Scientist: The target is a STAS/SEC14 domain-containing protein from Blastopirellula: MVSQVDFTIEDDILVAKVSGVWRKPADSLATLQQILEKAEAEDLHQVLYLSEVTGSAPSTLEAHFLGERAAAILGPLVLGYVPVAEREAKLEESVRFITQVAQNRGLLSRQFADQTAARGWLSRQRAG

The starting nanobody, numbered sequentially along its chain, is: QVQLQESGGGLVQAGGSLRLSCTASGRIDLVYTMGWFRQAPGKEREFVATVRRVLGKTDYADSVKGRFTISRDNAKNTVYLQMNSLKPEDTAVYYCAAARGFRLRTVEEVGYWGQGTQVTVSS

Predicted complex (target, then binder):
């Protein structure tokens, strides 16, 4: 199934709402590239990533790869990740691992339970 | 953190060409925009050209448009500056520059500098 990304801009934050069914790393890479392209076009550095993605959890090897690629692709950005749909615990665990791998590679990113916390954090990173 | 190493500078006659290279090492994941600045004797360091990592967008100073071409090989973490139709006014120390952000047009936007390579264009 095809992943879809819908963008809005709120208070100089690029809001990326990602939906669809995850099946393979290429789905995630396409999403990451779209986010970077939009952020670059709008000259925005703060991204709120709202995930409604469902489907299989990536394997450990796939999750590590995705973490590395997320850091490489999104490096100039600050990323707040919020899961906004109920998902299997295994998928949520994989996202935590992906986030940790990306953080170890220098991506300024965090996972949050809700949008209010994510937006507050993103605003603080913009201020310095 | 991030180290930048330039090469390719030298002495060339006006109208000639040179190609500069700059290779990034270390935390290259922190390097999104790479480019070149230059500093002529008695002048401030000035922007020359930049290129972005993923989308490859380039930007040039007006004084070098049409004569200089910047390119990037991400597999080698290397940026190149092809300098054609060189003029004595292009004589300067050329510095590789890198930033995590999208913009790299002012000295204040630079996160990392190379040591510089001398380019001398004789009459």
């Amino acid at each position: 199934m095809v992943s879809q990304v819908d963008f809005t801009i709120e208070d100089d934050i690029l809001v990326a709402k990602v939906s669809g069914v995850w099946r393979k790393p290429a789905d995630s890479l396409a999403t990451l590239q779209q986010i970077l392209e939009k952020a670059e076009a709008e000259d925005l550095h703060q991204v709120l990533y709202l995930s409604e993605v469902t489907g299989s959890a990536p394997s450990t090897l796939e999750a590590h790869f995705l973490g590395e690629r997320a850091a490489a692709i999104l490096g100039p950005l600050v990323l707040g990740y919020v899961p906004v749909a109920e998902r299997e615990a295994k998928l949520e665990e994989s996202v935590r691992f992906i986030t940790q791998v990306a953080q170890n590679r220098g991506l300024l990113s965090r996972q949050f339970a809700d949008q209010t916390a994510a937006r507050g954090w993103l605003s603080r990173q913009r201020a310095g | 953190q991030v180290q930048l190493q330039e090469s390719g500078g030298g002495l060339v006659q006006a109208g000639g060409s040179l190609r500069l290279s700059c290779t990034a090492s270390g935390r290259i994941d922190l390097v999104y925009t790479m480019g070149w600045f230059r500093q002529a004797p008695g002048k401030e360091r000035e922007f020359v050209a930049t290129v972005r990592r993923v989308l490859g967008k380039t930007d040039y100073a007006d004084s070098v448009k049409g004569r200089f071409t910047i390119s990037r090989d991400n597999a080698k973490n290397t940026v190149y500056l092809q300098m054609n139709s060189l003029k004595p006014e292009d004589t300067a120390v050329y510095y590789c520059a890198a930033a995590r952000g999208f913009r790299l047009r002012t000295v204040e936007e630079v996160g990392y500098w190379g040591q510089g390579t001398q380019v001398t264009v004789s009459s």

Colleague: All structures and changes in binding here are predicted rather than measured.

Scientist: In the first trial, is the binder with L55Y and R103M an upgrade or a downgrade?

Colleague: A predicted downgrade. The mutations lie in CDR2 and CDR3, respectively. Neither this variant nor the starting design docks reliably, so contacts cannot explain the loss.

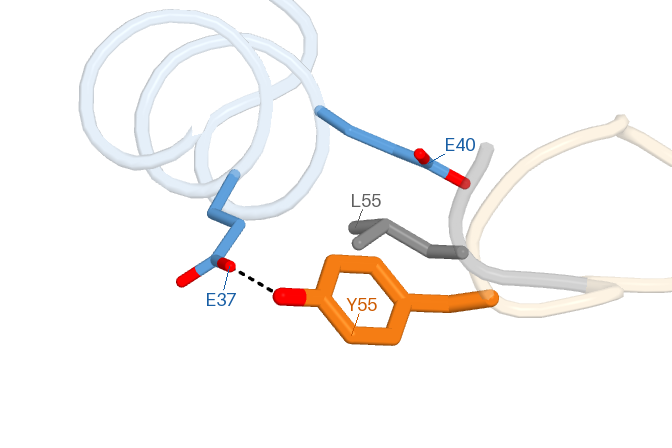
L55Y near target E37 and E40, with the old side chain gray, the new one orange and target residues blue. In every panel, a dashed line is a polar contact in that particular model; some don't hold up in repeat predictions, and the text doesn't count them.

Scientist: Weaker or stronger with D29F, A99H and F102R?

Colleague: Weaker, by prediction. CDR1 trades a charge for a ring, while CDR3 gains a histidine and swaps a phenyl ring for a charge. Without a dependable pose, no single mutation can be blamed.

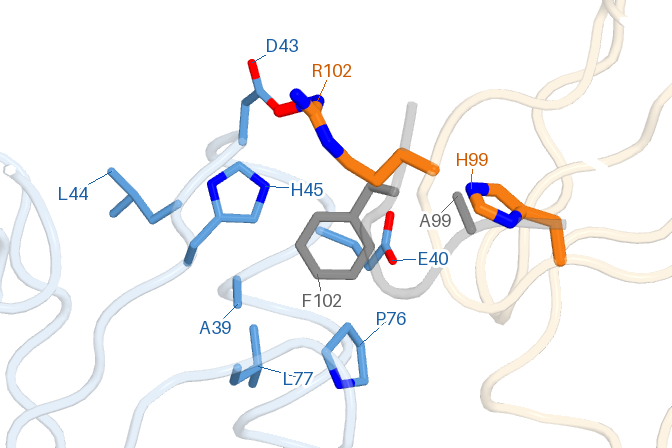
F102R and A99H, with target A39, E40, H45, P76 and L77.

Scientist: Is L55G worth synthesizing for tighter binding?

Colleague: No, it is expected to bind worse. Glycine removes a hydrophobic side chain and may loosen CDR2, though no trustworthy pose supports that explanation. The starting design remains the baseline.

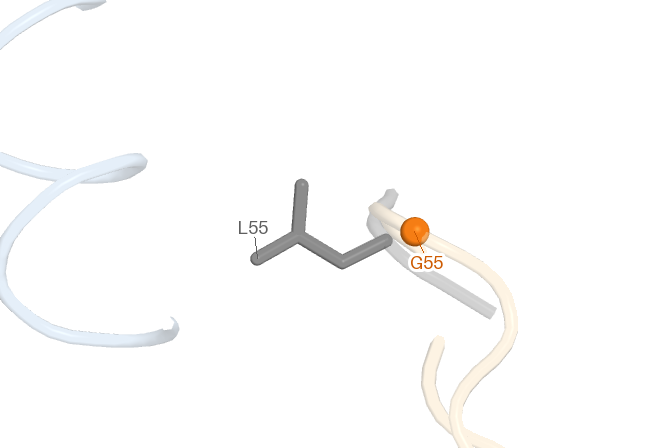
L55G, with the old binder laid onto the new pose and no target residue close enough to draw.

Scientist: Suppose Y32W, L55N and R100L go in. What happens to binding?

Colleague: It is predicted to weaken. All three CDRs change, and the binder's placement stays too uncertain to say why.

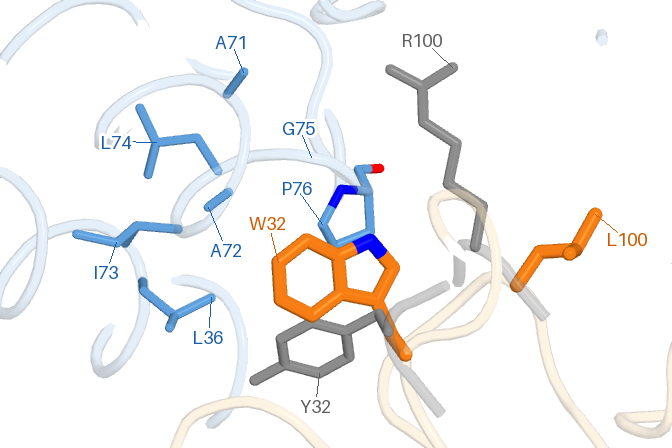
Y32W and R100L, with target L36 and A71 through P76.

Scientist: Is complex formation favoured or disfavoured by G101L?

Colleague: Favoured, in the prediction. The binder now has a credible pose, with L101 in CDR3 resting against target H45. Leucine offers a packing surface that glycine lacks, and it may also restrain the loop. This becomes the baseline.

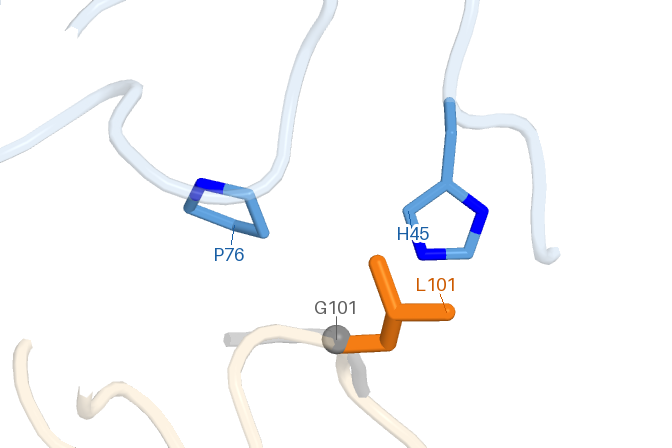
G101L beside target H45 and P76.

Scientist: Does L55F favour or disfavour binding?

Colleague: Neither, as modelled. L55 in CDR2 lies against the target helix at L36, E37 and E40. Phenylalanine keeps the contacts with L36 and E37 but loses E40, so the larger hydrophobic group seems to add nothing here. Leucine stays.

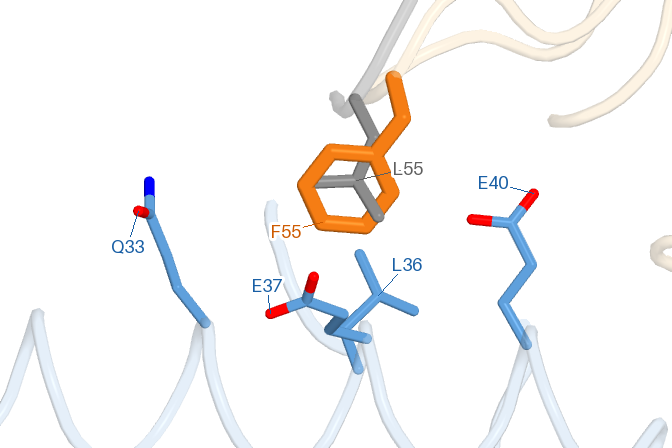
L55F with target Q33, L36, E37 and E40.

Scientist: Is V54R together with L55F an upgrade or a downgrade?

Colleague: A large predicted downgrade. Binder V54 nestles against target L36 and I73, beside L55 on the helix, and the variant has no reliable placement. Since L55F alone is neutral, a long, charged arginine at this hydrophobic contact is the likelier cause in this setting, alone or through the pairing.

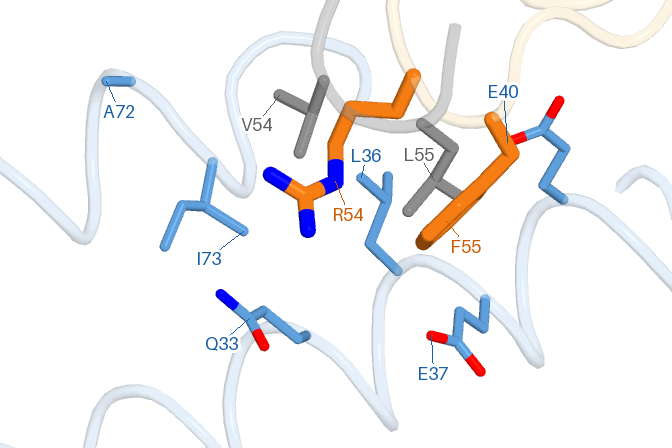
L55F and V54R, with target L36, E37, E40, A72 and I73.

Scientist: Weaker or stronger with D29W?

Colleague: Neither; computed binding is about the same. D29 in CDR1 only grazes target R105 and G106. Tryptophan lies against target A72 and R105 and hydrogen-bonds to the R105 backbone. Binder Y32 also gains a hydrogen bond to target E40, and L101 reaches target P76, while L55 leaves target L36. The added contacts bring no clear benefit, so the baseline stands.

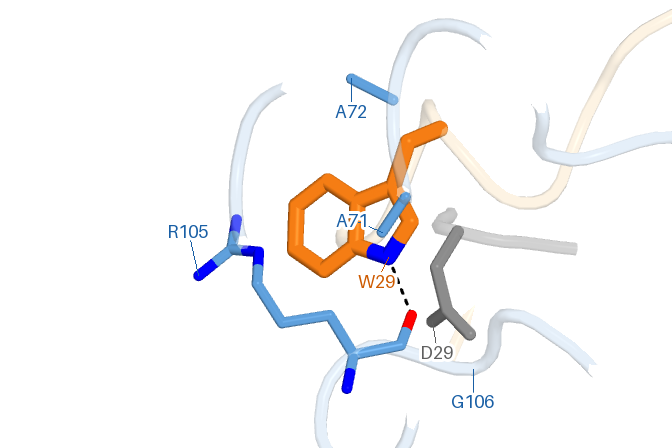
D29W with target A71, A72, R105 and G106.

Scientist: Is the combination of D29W, R52L and A99G worth synthesizing?

Colleague: Probably not; predicted binding looks unchanged. W29 again meets target R105. In CDR2, R52L keeps contact with target E40 but gives up the salt bridge, and binder K57 forms one instead, which may compensate. Position 99 in CDR3 has no lasting target contact either way.

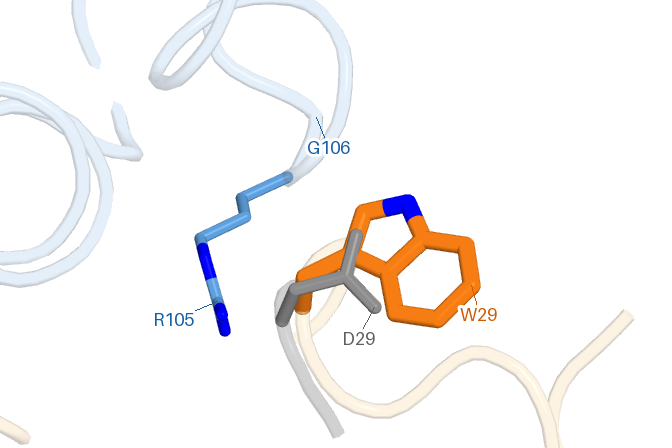
D29W beside target R105 and G106.

Scientist: What would happen with Y32F and K57A?

Colleague: Binding is expected to weaken. In the baseline, Y32 in CDR1 sits against target L36 and P76, while K57 just brushes target E40. Without the hydroxyl and the positive charge, the pose becomes uncertain. Reduced attraction to that acidic helix may matter, but the trial does not separate the mutations.

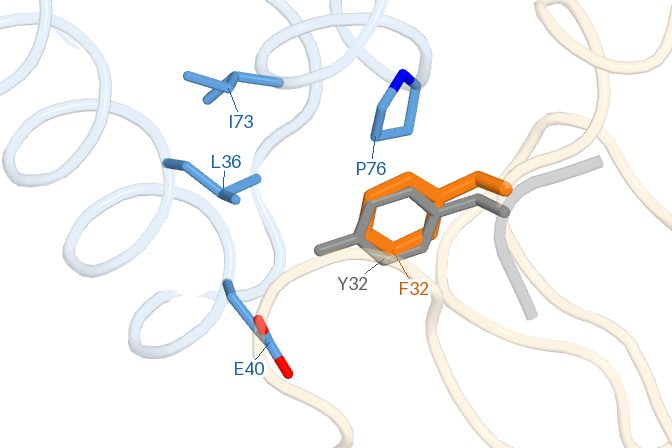
Y32F with target L36, E40, I73 and P76.

Scientist: Is complex formation favoured or disfavoured by V54I, R100I and F102Y?

Colleague: Strongly disfavoured, the prediction says, and no convincing pose remains. Beforehand, V54 touches target L36 and I73, while R100 leans on target P76 and hydrogen-bonds to the G75 backbone. F102 sits among target L36, A39, E40, H45, P76 and L77. Isoleucine's side chain cannot donate arginine's hydrogen bonds, and tyrosine's hydroxyl may fit poorly in that pocket, but any of the three could contribute.

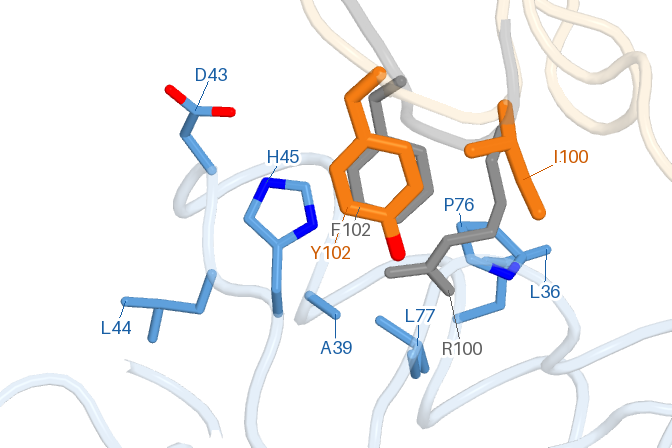
F102Y and R100I, with target L36, A39, H45, P76 and L77.

Scientist: Does pairing D29W with V54R favour or disfavour binding?

Colleague: It greatly favours predicted binding, and the pose shifts. Where D29 has only glancing contacts, W29 covers target A71, A72 and R105 and hydrogen-bonds to the R105 backbone. Position 54 leaves target L36 and I73 and, as arginine, forms salt bridges with E37 and E40. Binder R27 gains contact with target R105 and a hydrogen bond to the N104 backbone, and L30 meets target G106. Binder L55 loses its hold on the helix.

D29W alone is neutral and V54R fares badly beside L55F, so the benefit seems to depend on context. Perhaps tryptophan steadies an orientation in which arginine finds polar partners. Both join G101L in the baseline.

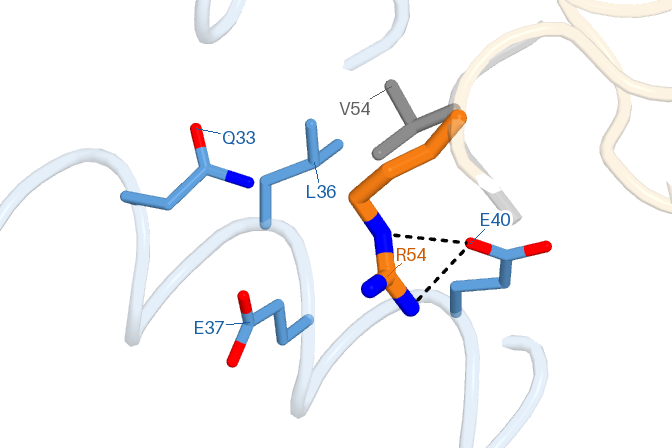
V54R with target Q33, L36, E37 and E40, the old binder laid onto the new pose.

Scientist: Are Y32E, R52L and L55F together an upgrade or a downgrade?

Colleague: A large upgrade, as computed. E32 keeps tyrosine's contact with target P76 but loses L36 and E40, including the hydrogen bond to E40. L52 replaces a salt bridge to target E40 with simple packing. F55 spans target L36, E37 and E40, where leucine has no steady contact. Meanwhile R54 gives up its E40 salt bridge and its packing against E37, settling on target L36 and hydrogen-bonding to the backbones of A72 and I73.

Better packing and backbone bonds may outweigh the lost salt bridges, though no mutation can take sole credit. All three carry forward, so the baseline now holds R54 with F55, the pair that fares so poorly in the earlier background.

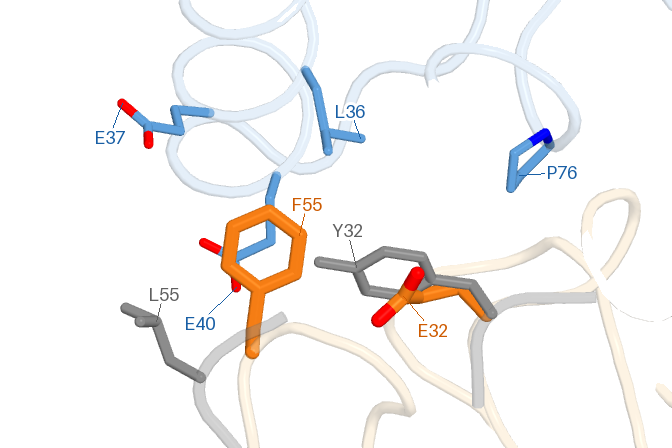
Y32E and L55F, with target L36, E37, E40 and P76.

Scientist: Weaker or stronger with F102L?

Colleague: Far weaker, by prediction. F102 fits against target A39, E40, H45 and L77, and its backbone hydrogen-bonds to H45. With leucine, the binder no longer docks reliably. This mutation is tried alone, which suggests that the pocket needs the ring's size and flat shape as well as its hydrophobicity.

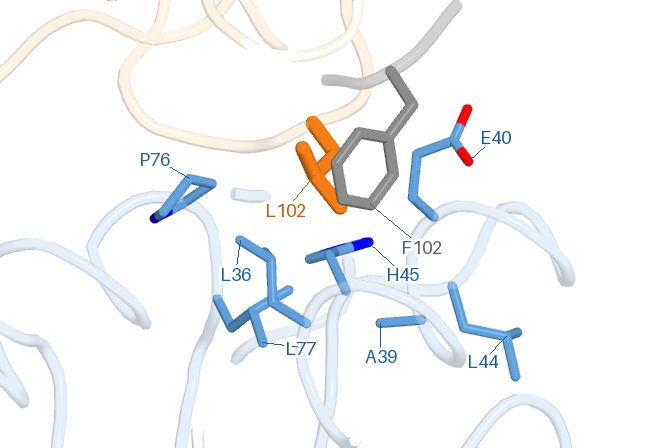
F102L with target A39, E40, H45, L77 and their neighbours.

Scientist: Is a variant with L30W, E32L and R100S worth synthesizing?

Colleague: No, it is expected to bind far worse. In the baseline, L30 contacts target G75 and G106, E32 touches target P76, and R100 both rests on P76 and hydrogen-bonds to its backbone. The variant has no dependable pose. Tryptophan may crowd the target loops and serine may be too short to reach, but the effects cannot be separated.

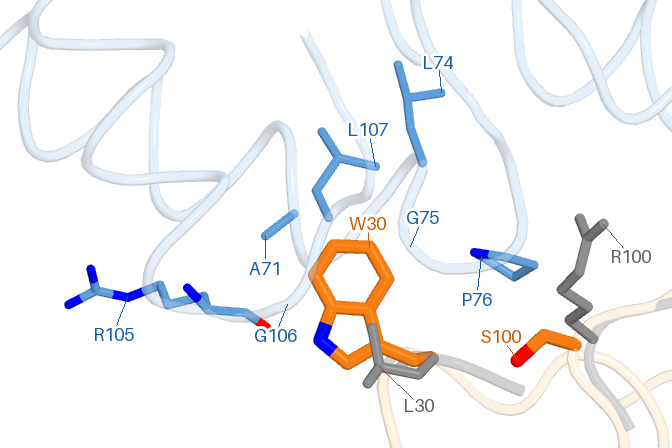
L30W and R100S with target G75, P76, R105 and G106, the variant laid onto the earlier design's pose.

Scientist: Which design is best overall?

Colleague: The one with D29W, Y32E, R52L, V54R, L55F and G101L. It has a confidently modelled interface and is predicted to bind far better than the start: QVQLQESGGGLVQAGGSLRLSCTASGRIWLVETMGWFRQAPGKEREFVATVLRRFGKTDYADSVKGRFTISRDNAKNTVYLQMNSLKPEDTAVYYCAAARLFRLRTVEEVGYWGQGTQVTVSS

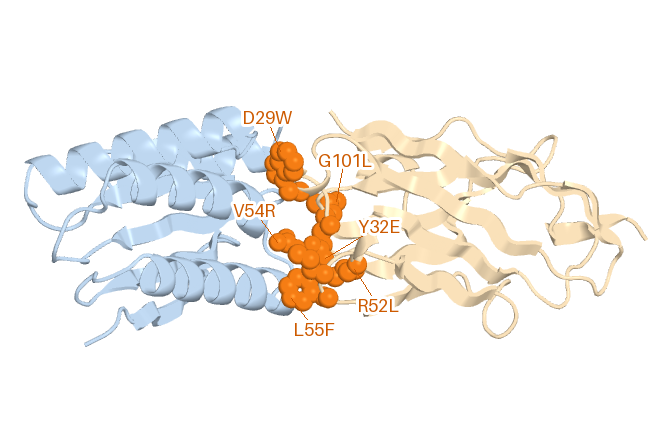
The final complex, with the target pale blue, the binder pale orange and side chains that differ from the start as orange spheres.

Scientist: So what does this target want from a binder?

Colleague: In CDR3, the predictions favour leucine at 101 against target H45 and phenylalanine at 102 in the adjoining pocket, both supported by single mutations. Arginine at 100 bonds to the target's P76 backbone, while binder R103 and K57 supply positive charge to target E40.

Elsewhere they favour combinations. In CDR1, tryptophan at 29 covers target A71, A72 and R105, flanked by binder R27 and L30, with E32 at target P76. In CDR2, arginine at 54 reaches the target backbone at A72 and I73, while hydrophobic L52 and F55 lie along the helix bearing E40.

They argue against replacing F102, and every combination that removes R100 also fares worse. Avoid judging binder positions 29, 54 and 55 in isolation, since their predicted value depends on the mutations around them.